Sequence edits in a minibinder designed against FliS

The target was the flagellar secretion chaperone FliS from Calditerricola satsumensis.

Target sequence: MNPTMQQYRQQVVQTATPAQLLLMLYDGAIRFTKQAIVATKEKRIQEAHEANLRVQDIVREWMVTLDPSYPIAQNLMALYDYFLHLLIQANVKKDAAPLEELLGYLEELRDAWAQAAKQVAGQMALAEGGAKR

Starting binder sequence: QPSPPSIQEILKALVDAAKKSDDDGDDSKKKAIELYEELLKGTKKMIDRYKRKFLSGDFSDEDEEAFKKLL

In silico complex, binder last:
Amino acid sequence: MNPTMQQYRQQVVQTATPAQLLLMLYDGAIRFTKQAIVATKEKRIQEAHEANLRVQDIVREWMVTLDPSYPIAQNLMALYDYFLHLLIQANVKKDAAPLEELLGYLEELRDAWAQAAKQVAGQMALAEGGAKR
Amino acid sequence: QPSPPSIQEILKALVDAAKKSDDDGDDSKKKAIELYEELLKGTKKMIDRYKRKFLSGDFSDEDEEAFKKLL
Repeated sequence: MNPTMQQYRQQVVQTATPAQLLLMLYDGAIRFTKQAIVATKEKRIQEAHEANLRVQDIVREWMVTLDPSYPIAQNLMALYDYFLHLLIQANVKKDAAPLEELLGYLEELRDAWAQAAKQVAGQMALAEGGAKR
Repeated sequence: QPSPPSIQEILKALVDAAKKSDDDGDDSKKKAIELYEELLKGTKKMIDRYKRKFLSGDFSDEDEEAFKKLL
């Protein structure tokens, strides 16, 4: 690996918060879901399949790395399992409708997590600067 | 036994809990913060694995472009 590229990657990882990384993974899933929708509607079957599989890989990574000991995990696992169902159905049937449903869920969750991340950032700023009302 | 909640009910519960604002009162905001912290803890392995993939260069060009836009 190029040493300049390694220094760049280390700086990026050091500046990105866990919250930013989580949102980025949602943005990736959203991007590939949109690509799969377009390719499906334009009947570009190989492109639709490849984009769909990328979303499936992301969702499976989310499921495999989820810590089941936290209460939120039960709800998230149920959602992720349903997302895989939608992706598989869209791929098997060559149908964009399950992907459009999935896209809506991904966008709602991403927006919710972005708003929660804003609340966490505000809380940490108050704790660091003292409680100013 | 009560039937399990639908996917829309699960989604709505998570979204509503996470979108609590200062206007909804301090208790609601505190619950949203606690839910989000629980999310980050529950996905810590995912975040750590993603960091390792990025440091090693095992990213697609599209994933790297998305990561750069965060910064």

All structures and effects on binding were computed with a model, not measured.

Round 1 edited the starting binder, the initial reference, with I to E at position 7, L to D at 11 and R to K at 49, which together were predicted to be harmful. Binder I7 and L11, in helix 1, had rested against target L79 and the nearby Y82, Y105 and L109, while R49 had formed a salt bridge with target E61. The variant could not be placed reliably, perhaps because acids suit that hydrophobic patch poorly.

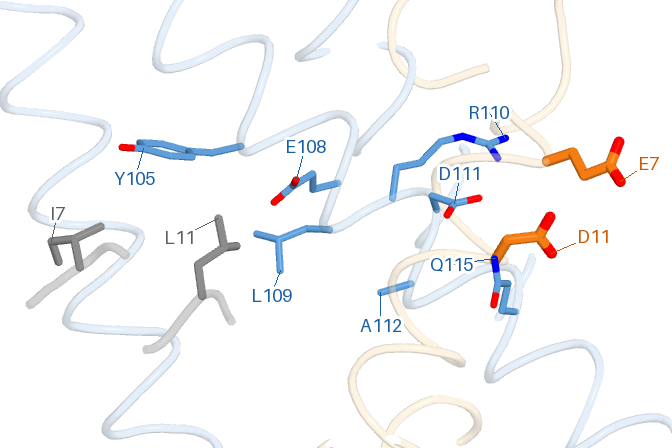
L to D at 11 and I to E at 7, overlaid on the reference pose, with old side chains gray, new ones orange and target residues, including Y105 and L109, blue. Here and below, any dashes link polar atoms that lie close in one sampled model; some don't hold up in repeat predictions, and the text doesn't count them.

In round 2, T to N at position 43 was predicted to be harmless but no improvement, and the reference stayed. The threonine had grazed target L66, and the asparagine also brushed L76 and Y80, apparently too lightly to matter.

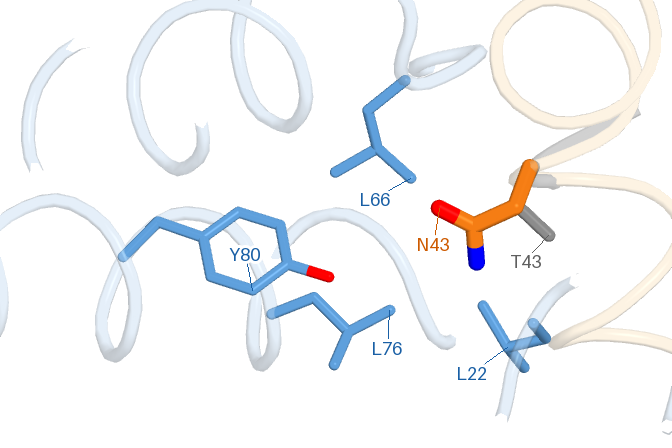
T to N at 43 near target L66, L76 and Y80.

Round 3 combined I to D at position 7, G to L at 42 and E to D at 62, and was disfavored by the calculation. In the reference, binder G42 made a backbone hydrogen bond with target D67, and the loop residue E62 paired with target R54. No dependable pose emerged. Leucine may have crowded the close backbone approach, although I7 had lost its hydrophobic side chain too.

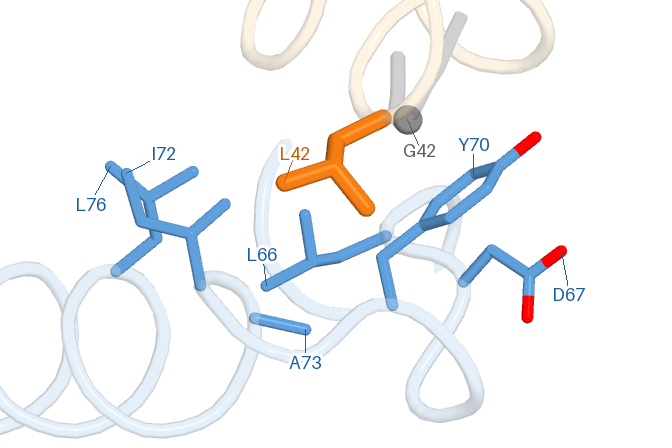
G to L at 42 beside target L66, D67 and Y70.

A to W at position 18, in round 4, was expected to hurt. The alanine had sat against target A112 and W113, and with tryptophan the binding mode became uncertain, suggesting too little room for an indole ring.

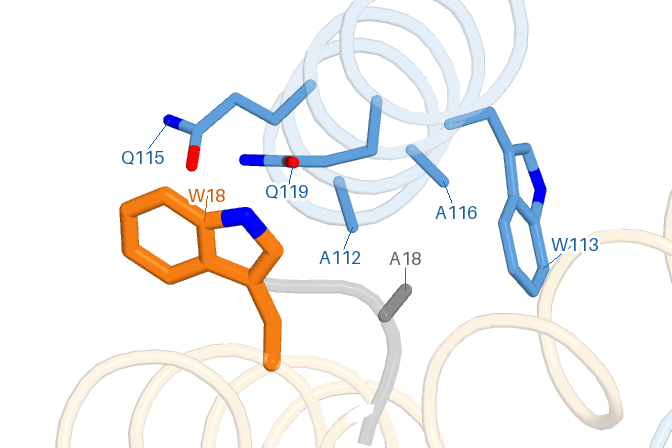
A to W at 18, overlaid on the reference pose, with target A112 and W113.

Round 5 introduced I to V at position 10, R to L at 49 and E to K at 62, a set that was inferior by the score. Binder I10 had touched target N75 and L79. The other edits removed the charges that had paired with target E61 and R54, but without a trustworthy pose the cause stayed unresolved.

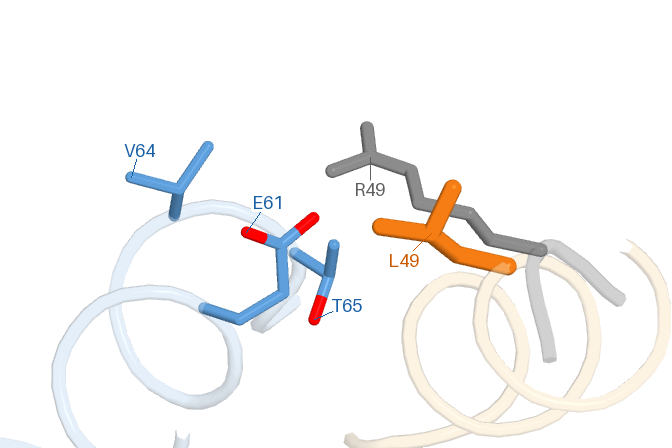
R to L at 49 near target E61 and T65.

For round 6, I to F at position 7, L to W at 14 and K to N at 19 were jointly predicted to be damaging. Binder L14 had lain against target I72 and N75, and K19 had made a salt bridge with target D111. Added bulk or the missing charge could explain why helix 1 and the rest of the binder found no clear placement.

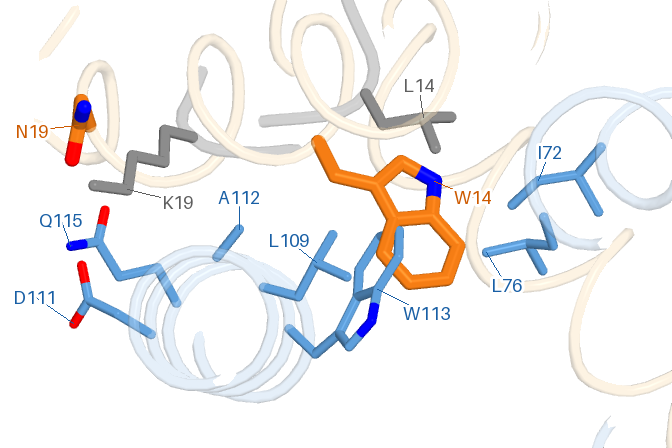
L to W at 14 and K to N at 19, overlaid on the reference pose, with target I72, D111 and W113.

Round 7 tested L to Y at position 11, A to E at 18 and K to Y at 53, and the calculation disfavored them. Binder K53 had only skimmed target E61, so the more engaged L11 and A18, now larger and more polar, were likelier causes of the unsettled pose.

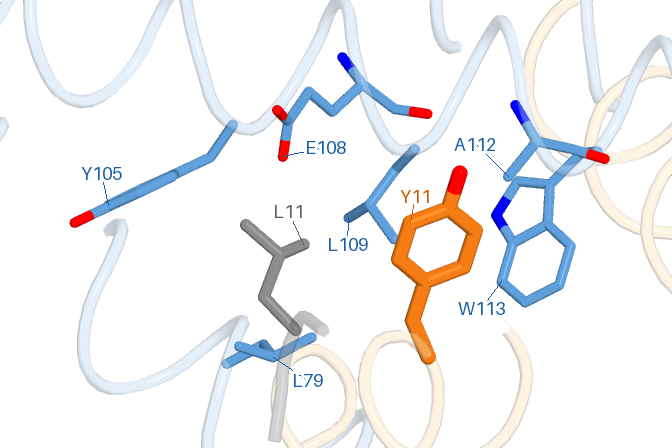
L to Y at 11, overlaid on the reference pose, among target L79, Y105 and L109.

The edit in round 8, D to S at position 22, was predicted to be harmful. This binder loop residue had no persistent contact with the target, yet the variant docked unreliably. The contacts did not explain the result.

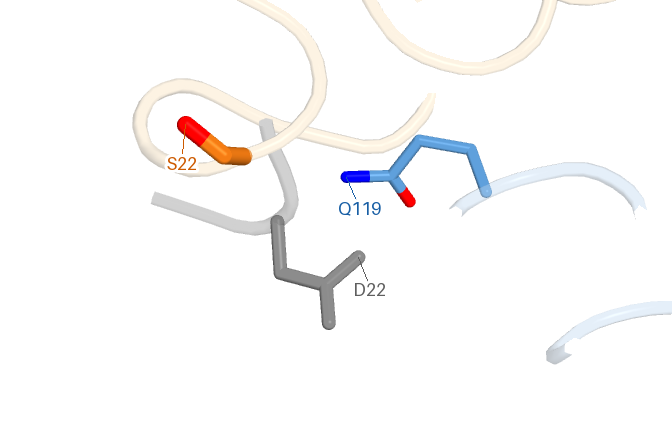
D to S at 22, overlaid on the reference pose, with target Q119.

In round 9, G to L at position 42, F to H at 54 and K to M at 68 were together expected to hurt. Binder F54 had covered target R9, V12 and V13, and K68 had touched target Y8. The pose was again uncertain. The leucine shared with round 3 cast suspicion on position 42 without isolating it.

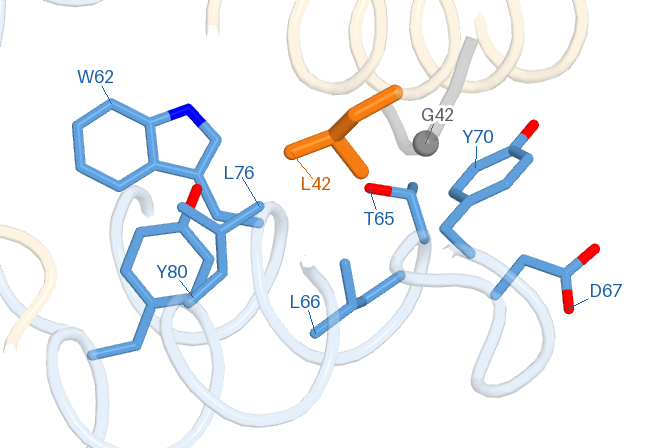
G to L at 42 with target W62, L66 and D67.

E to K at position 38, in round 10, was inferior by the score. The glutamate, in helix 2, had lain along target Y70, P71 and I72 and hydrogen-bonded to the I72 backbone. Lysine cannot accept such a bond, which may be why no convincing complex formed.

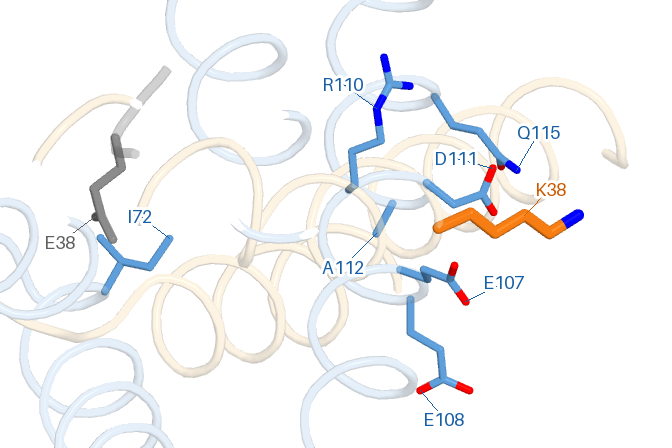
E to K at 38, overlaid on the reference pose, with target I72, E108 and D111.

Round 11 tried E to S at position 38, which was also predicted to be damaging and left the pose in doubt. Charge reversal was therefore not the whole explanation. Serine was probably too short to reach the target I72 backbone.

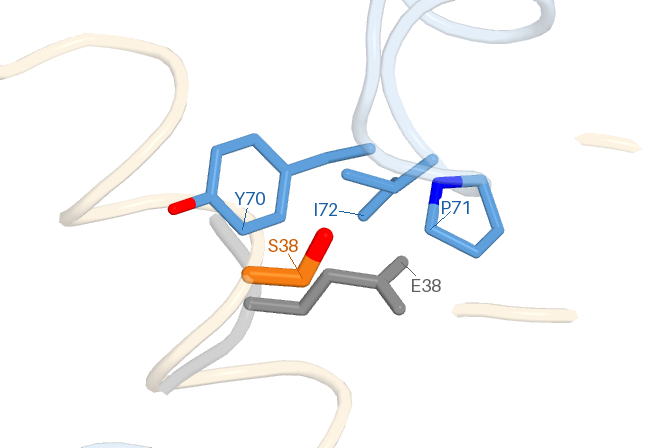
E to S at 38 beside target Y70, P71 and I72.

L to R at position 11 was disfavored by the calculation in round 12, and the variant had no reliable placement. This lone edit supported the inference that the patch formed by target L79, Y105 and L109 preferred a nonpolar partner.

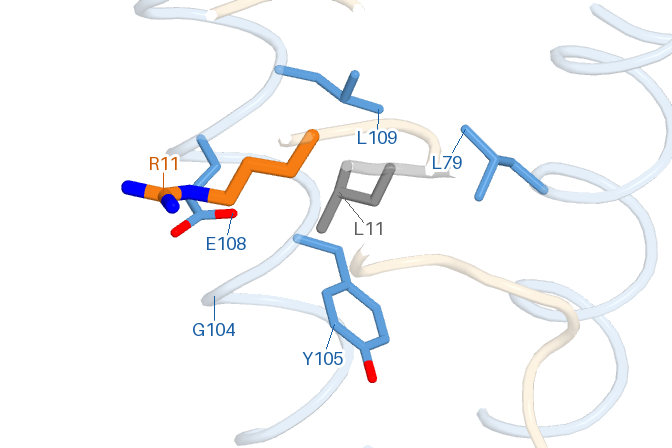
L to R at 11, overlaid on the reference pose, with target L79, Y105 and E108.

Round 13 made Q to N at position 8, L to T at 11 and Y to S at 36, a combination predicted to be harmful. Binder Q8 had been marginal, whereas Y36 had spanned target A19, W113, A116, A117 and V120. The edits at 11 and 36 both reduced hydrophobic surface, but the indefinite pose could not be attributed to either.

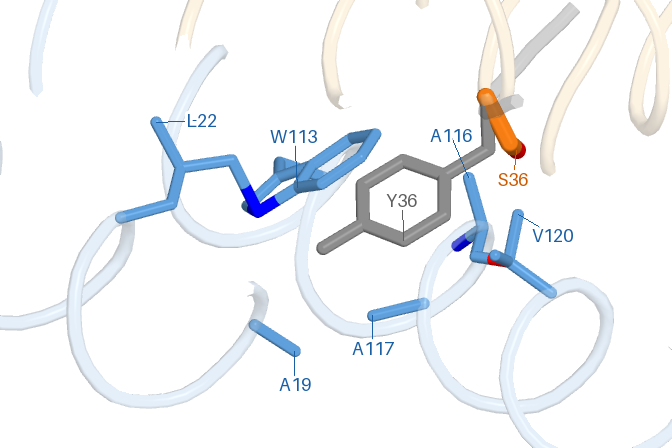
Y to S at 36 near target W113, A116 and V120.

In round 14, A to V at position 18, E to Y at 38 and A to W at 66 were expected to hurt. All added bulk, facing target A112, I72 and M24 respectively, and the binder again lost the carboxylate at 38. Any of these might account for the lack of a well-defined complex.

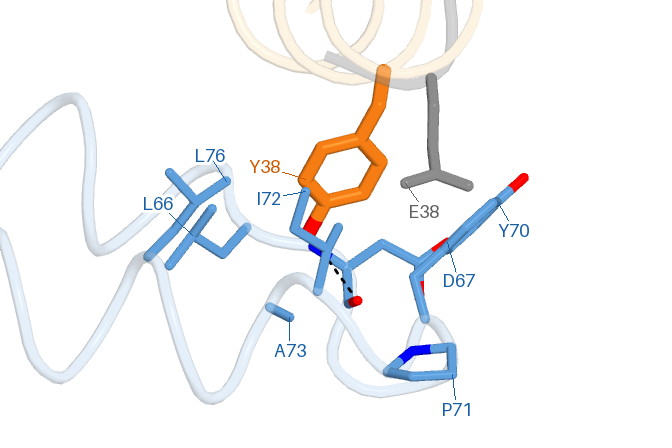
E to Y at 38 with target Y70, P71 and I72.

L to M at position 11, in round 15, was predicted to be helpful, and the variant became the reference. Methionine kept the contacts with target L79, Y105 and L109 and added E108, while binder I7 gained target Y105. A flexible, nonpolar chain seemed to fit where the charged, polar and aromatic replacements had not.

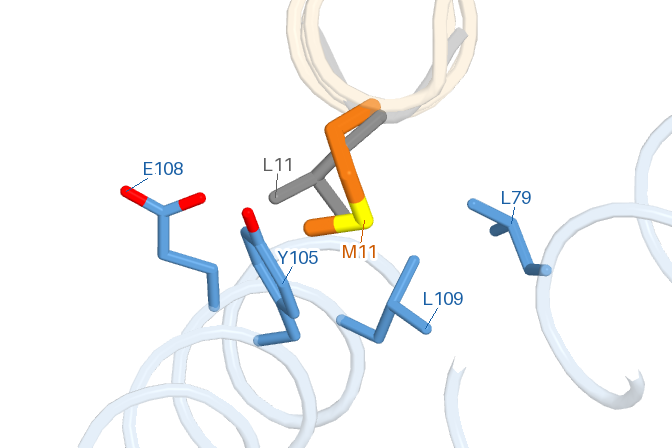
L to M at 11 among target L79, Y105, E108 and L109.

Round 16 added I to F at position 7, G to K at 42 and K to T at 45, and was far inferior by the score. The reference had used these positions to touch target L79, Y82 and Y105, to bond with D67 and to contact T65, respectively. Crowding at 7 or 42 was a plausible reason for the doubtful pose.

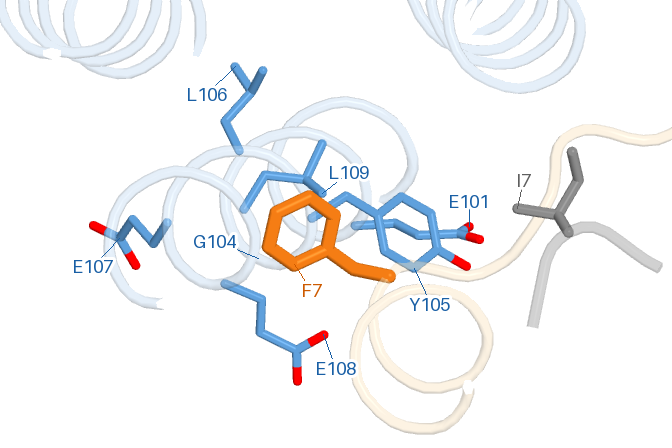
I to F at 7, overlaid on the reference pose, with target E101 and Y105.

In round 17, I to W at position 7 was predicted to be severely damaging, with no credible pose. The space beside target L79, Y82 and Y105 apparently suited a moderately sized aliphatic residue, consistent with the earlier acidic and phenylalanine variants.

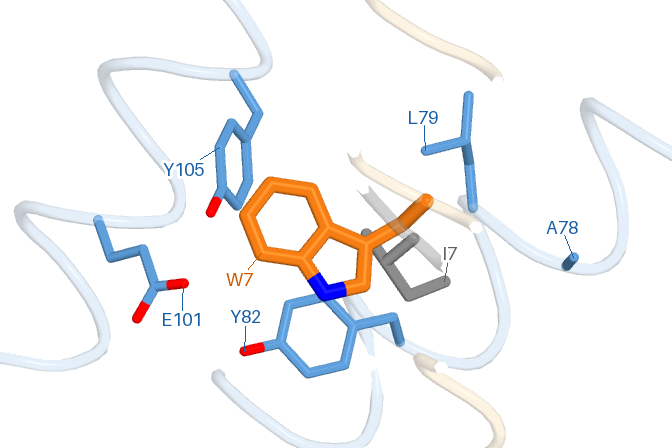
I to W at 7 with target L79, Y82 and Y105.

Round 18 combined Y to N at position 36, K to R at 53 and A to G at 66. The set was strongly favored by the calculation and became the reference. Binder R53 formed a salt bridge with target E61, where the lysine had made no lasting contact. N36 kept only target A116 and V120, and G66, like the alanine, grazed target M24. Elsewhere, binder A32 gained target Q119, while V15 lost E108 and A112, and A18 lost W113. The new ion pair may have contributed, but no edit was tested alone. The tyrosine was evidently dispensable here.

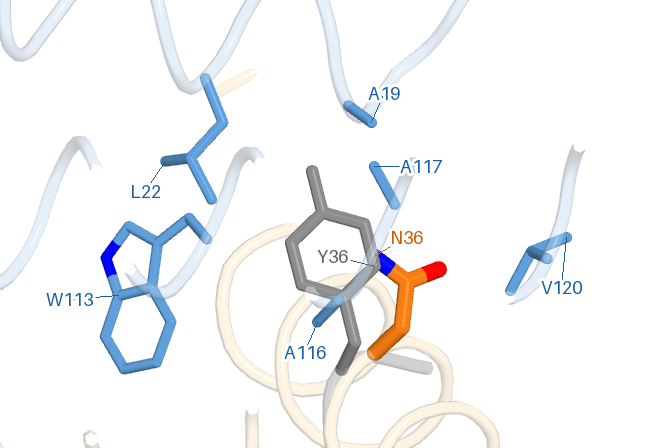
Y to N at 36 near target W113, A116 and V120.

In round 19, K to E at position 31, F to L at 54 and E to V at 62 were predicted to be advantageous and were carried forward. Binder position 31 had no stable target contact before or after. L54 retained target V13 but gave up R9 and V12. V62 settled against target M24, whereas the glutamate had by then only brushed R31. Binder V15 and A18 regained target A112 and W113, and K19 formed its salt bridge with D111. The nonpolar contact at 62 may have helped, although the individual contributions were not separated.

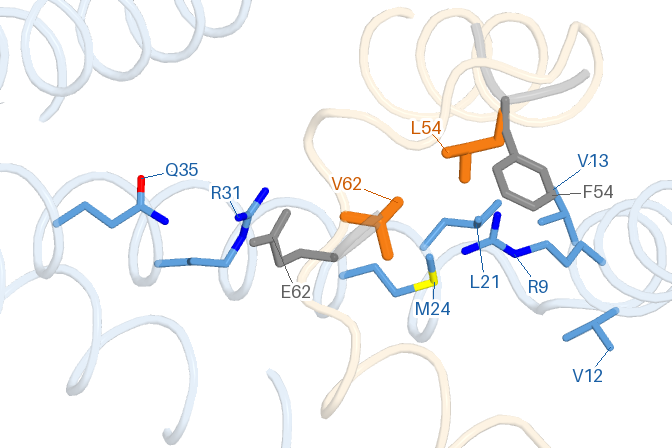
F to L at 54 and E to V at 62 with target V13, M24 and R31.

The round 19 variant, which also carried the edits of rounds 15 and 18, was the best overall. It was far superior to the start by the score, with a confidently predicted interface.

Final binder sequence: QPSPPSIQEIMKALVDAAKKSDDDGDDSKKEAIELNEELLKGTKKMIDRYKRRLLSGDFSDVDEEGFKKLL

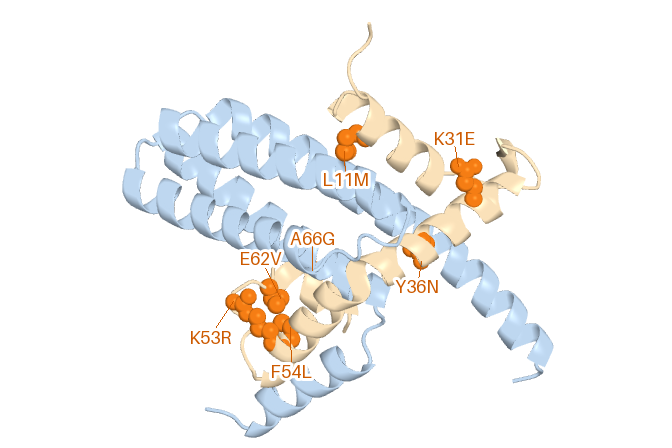
The final complex, with the target pale blue, the binder pale orange and side chains differing from the start as orange spheres.

For this target, the predictions favored nonpolar, nonaromatic side chains along binder helix 1: isoleucine at 7 and methionine at 11 against target L79 and Y105, and a small residue at 18 against A112 and W113. In helix 2 they favored glutamate at 38 for the target I72 backbone and, less certainly, glycine at 42 beside D67. Binder L39, M46, I47, Y50 and F67, never edited, covered the hydrophobic surface around target L21, L22, M24 and L25. The best design also paired binder K19 with target D111 and R49 with E61, and carried N36, R53, L54 and V62, each favored only within a set. The calculations argued against charges at 7 or 11, aromatic rings at 7, 11 or 18, and replacing E38 or even the noncontacting D22.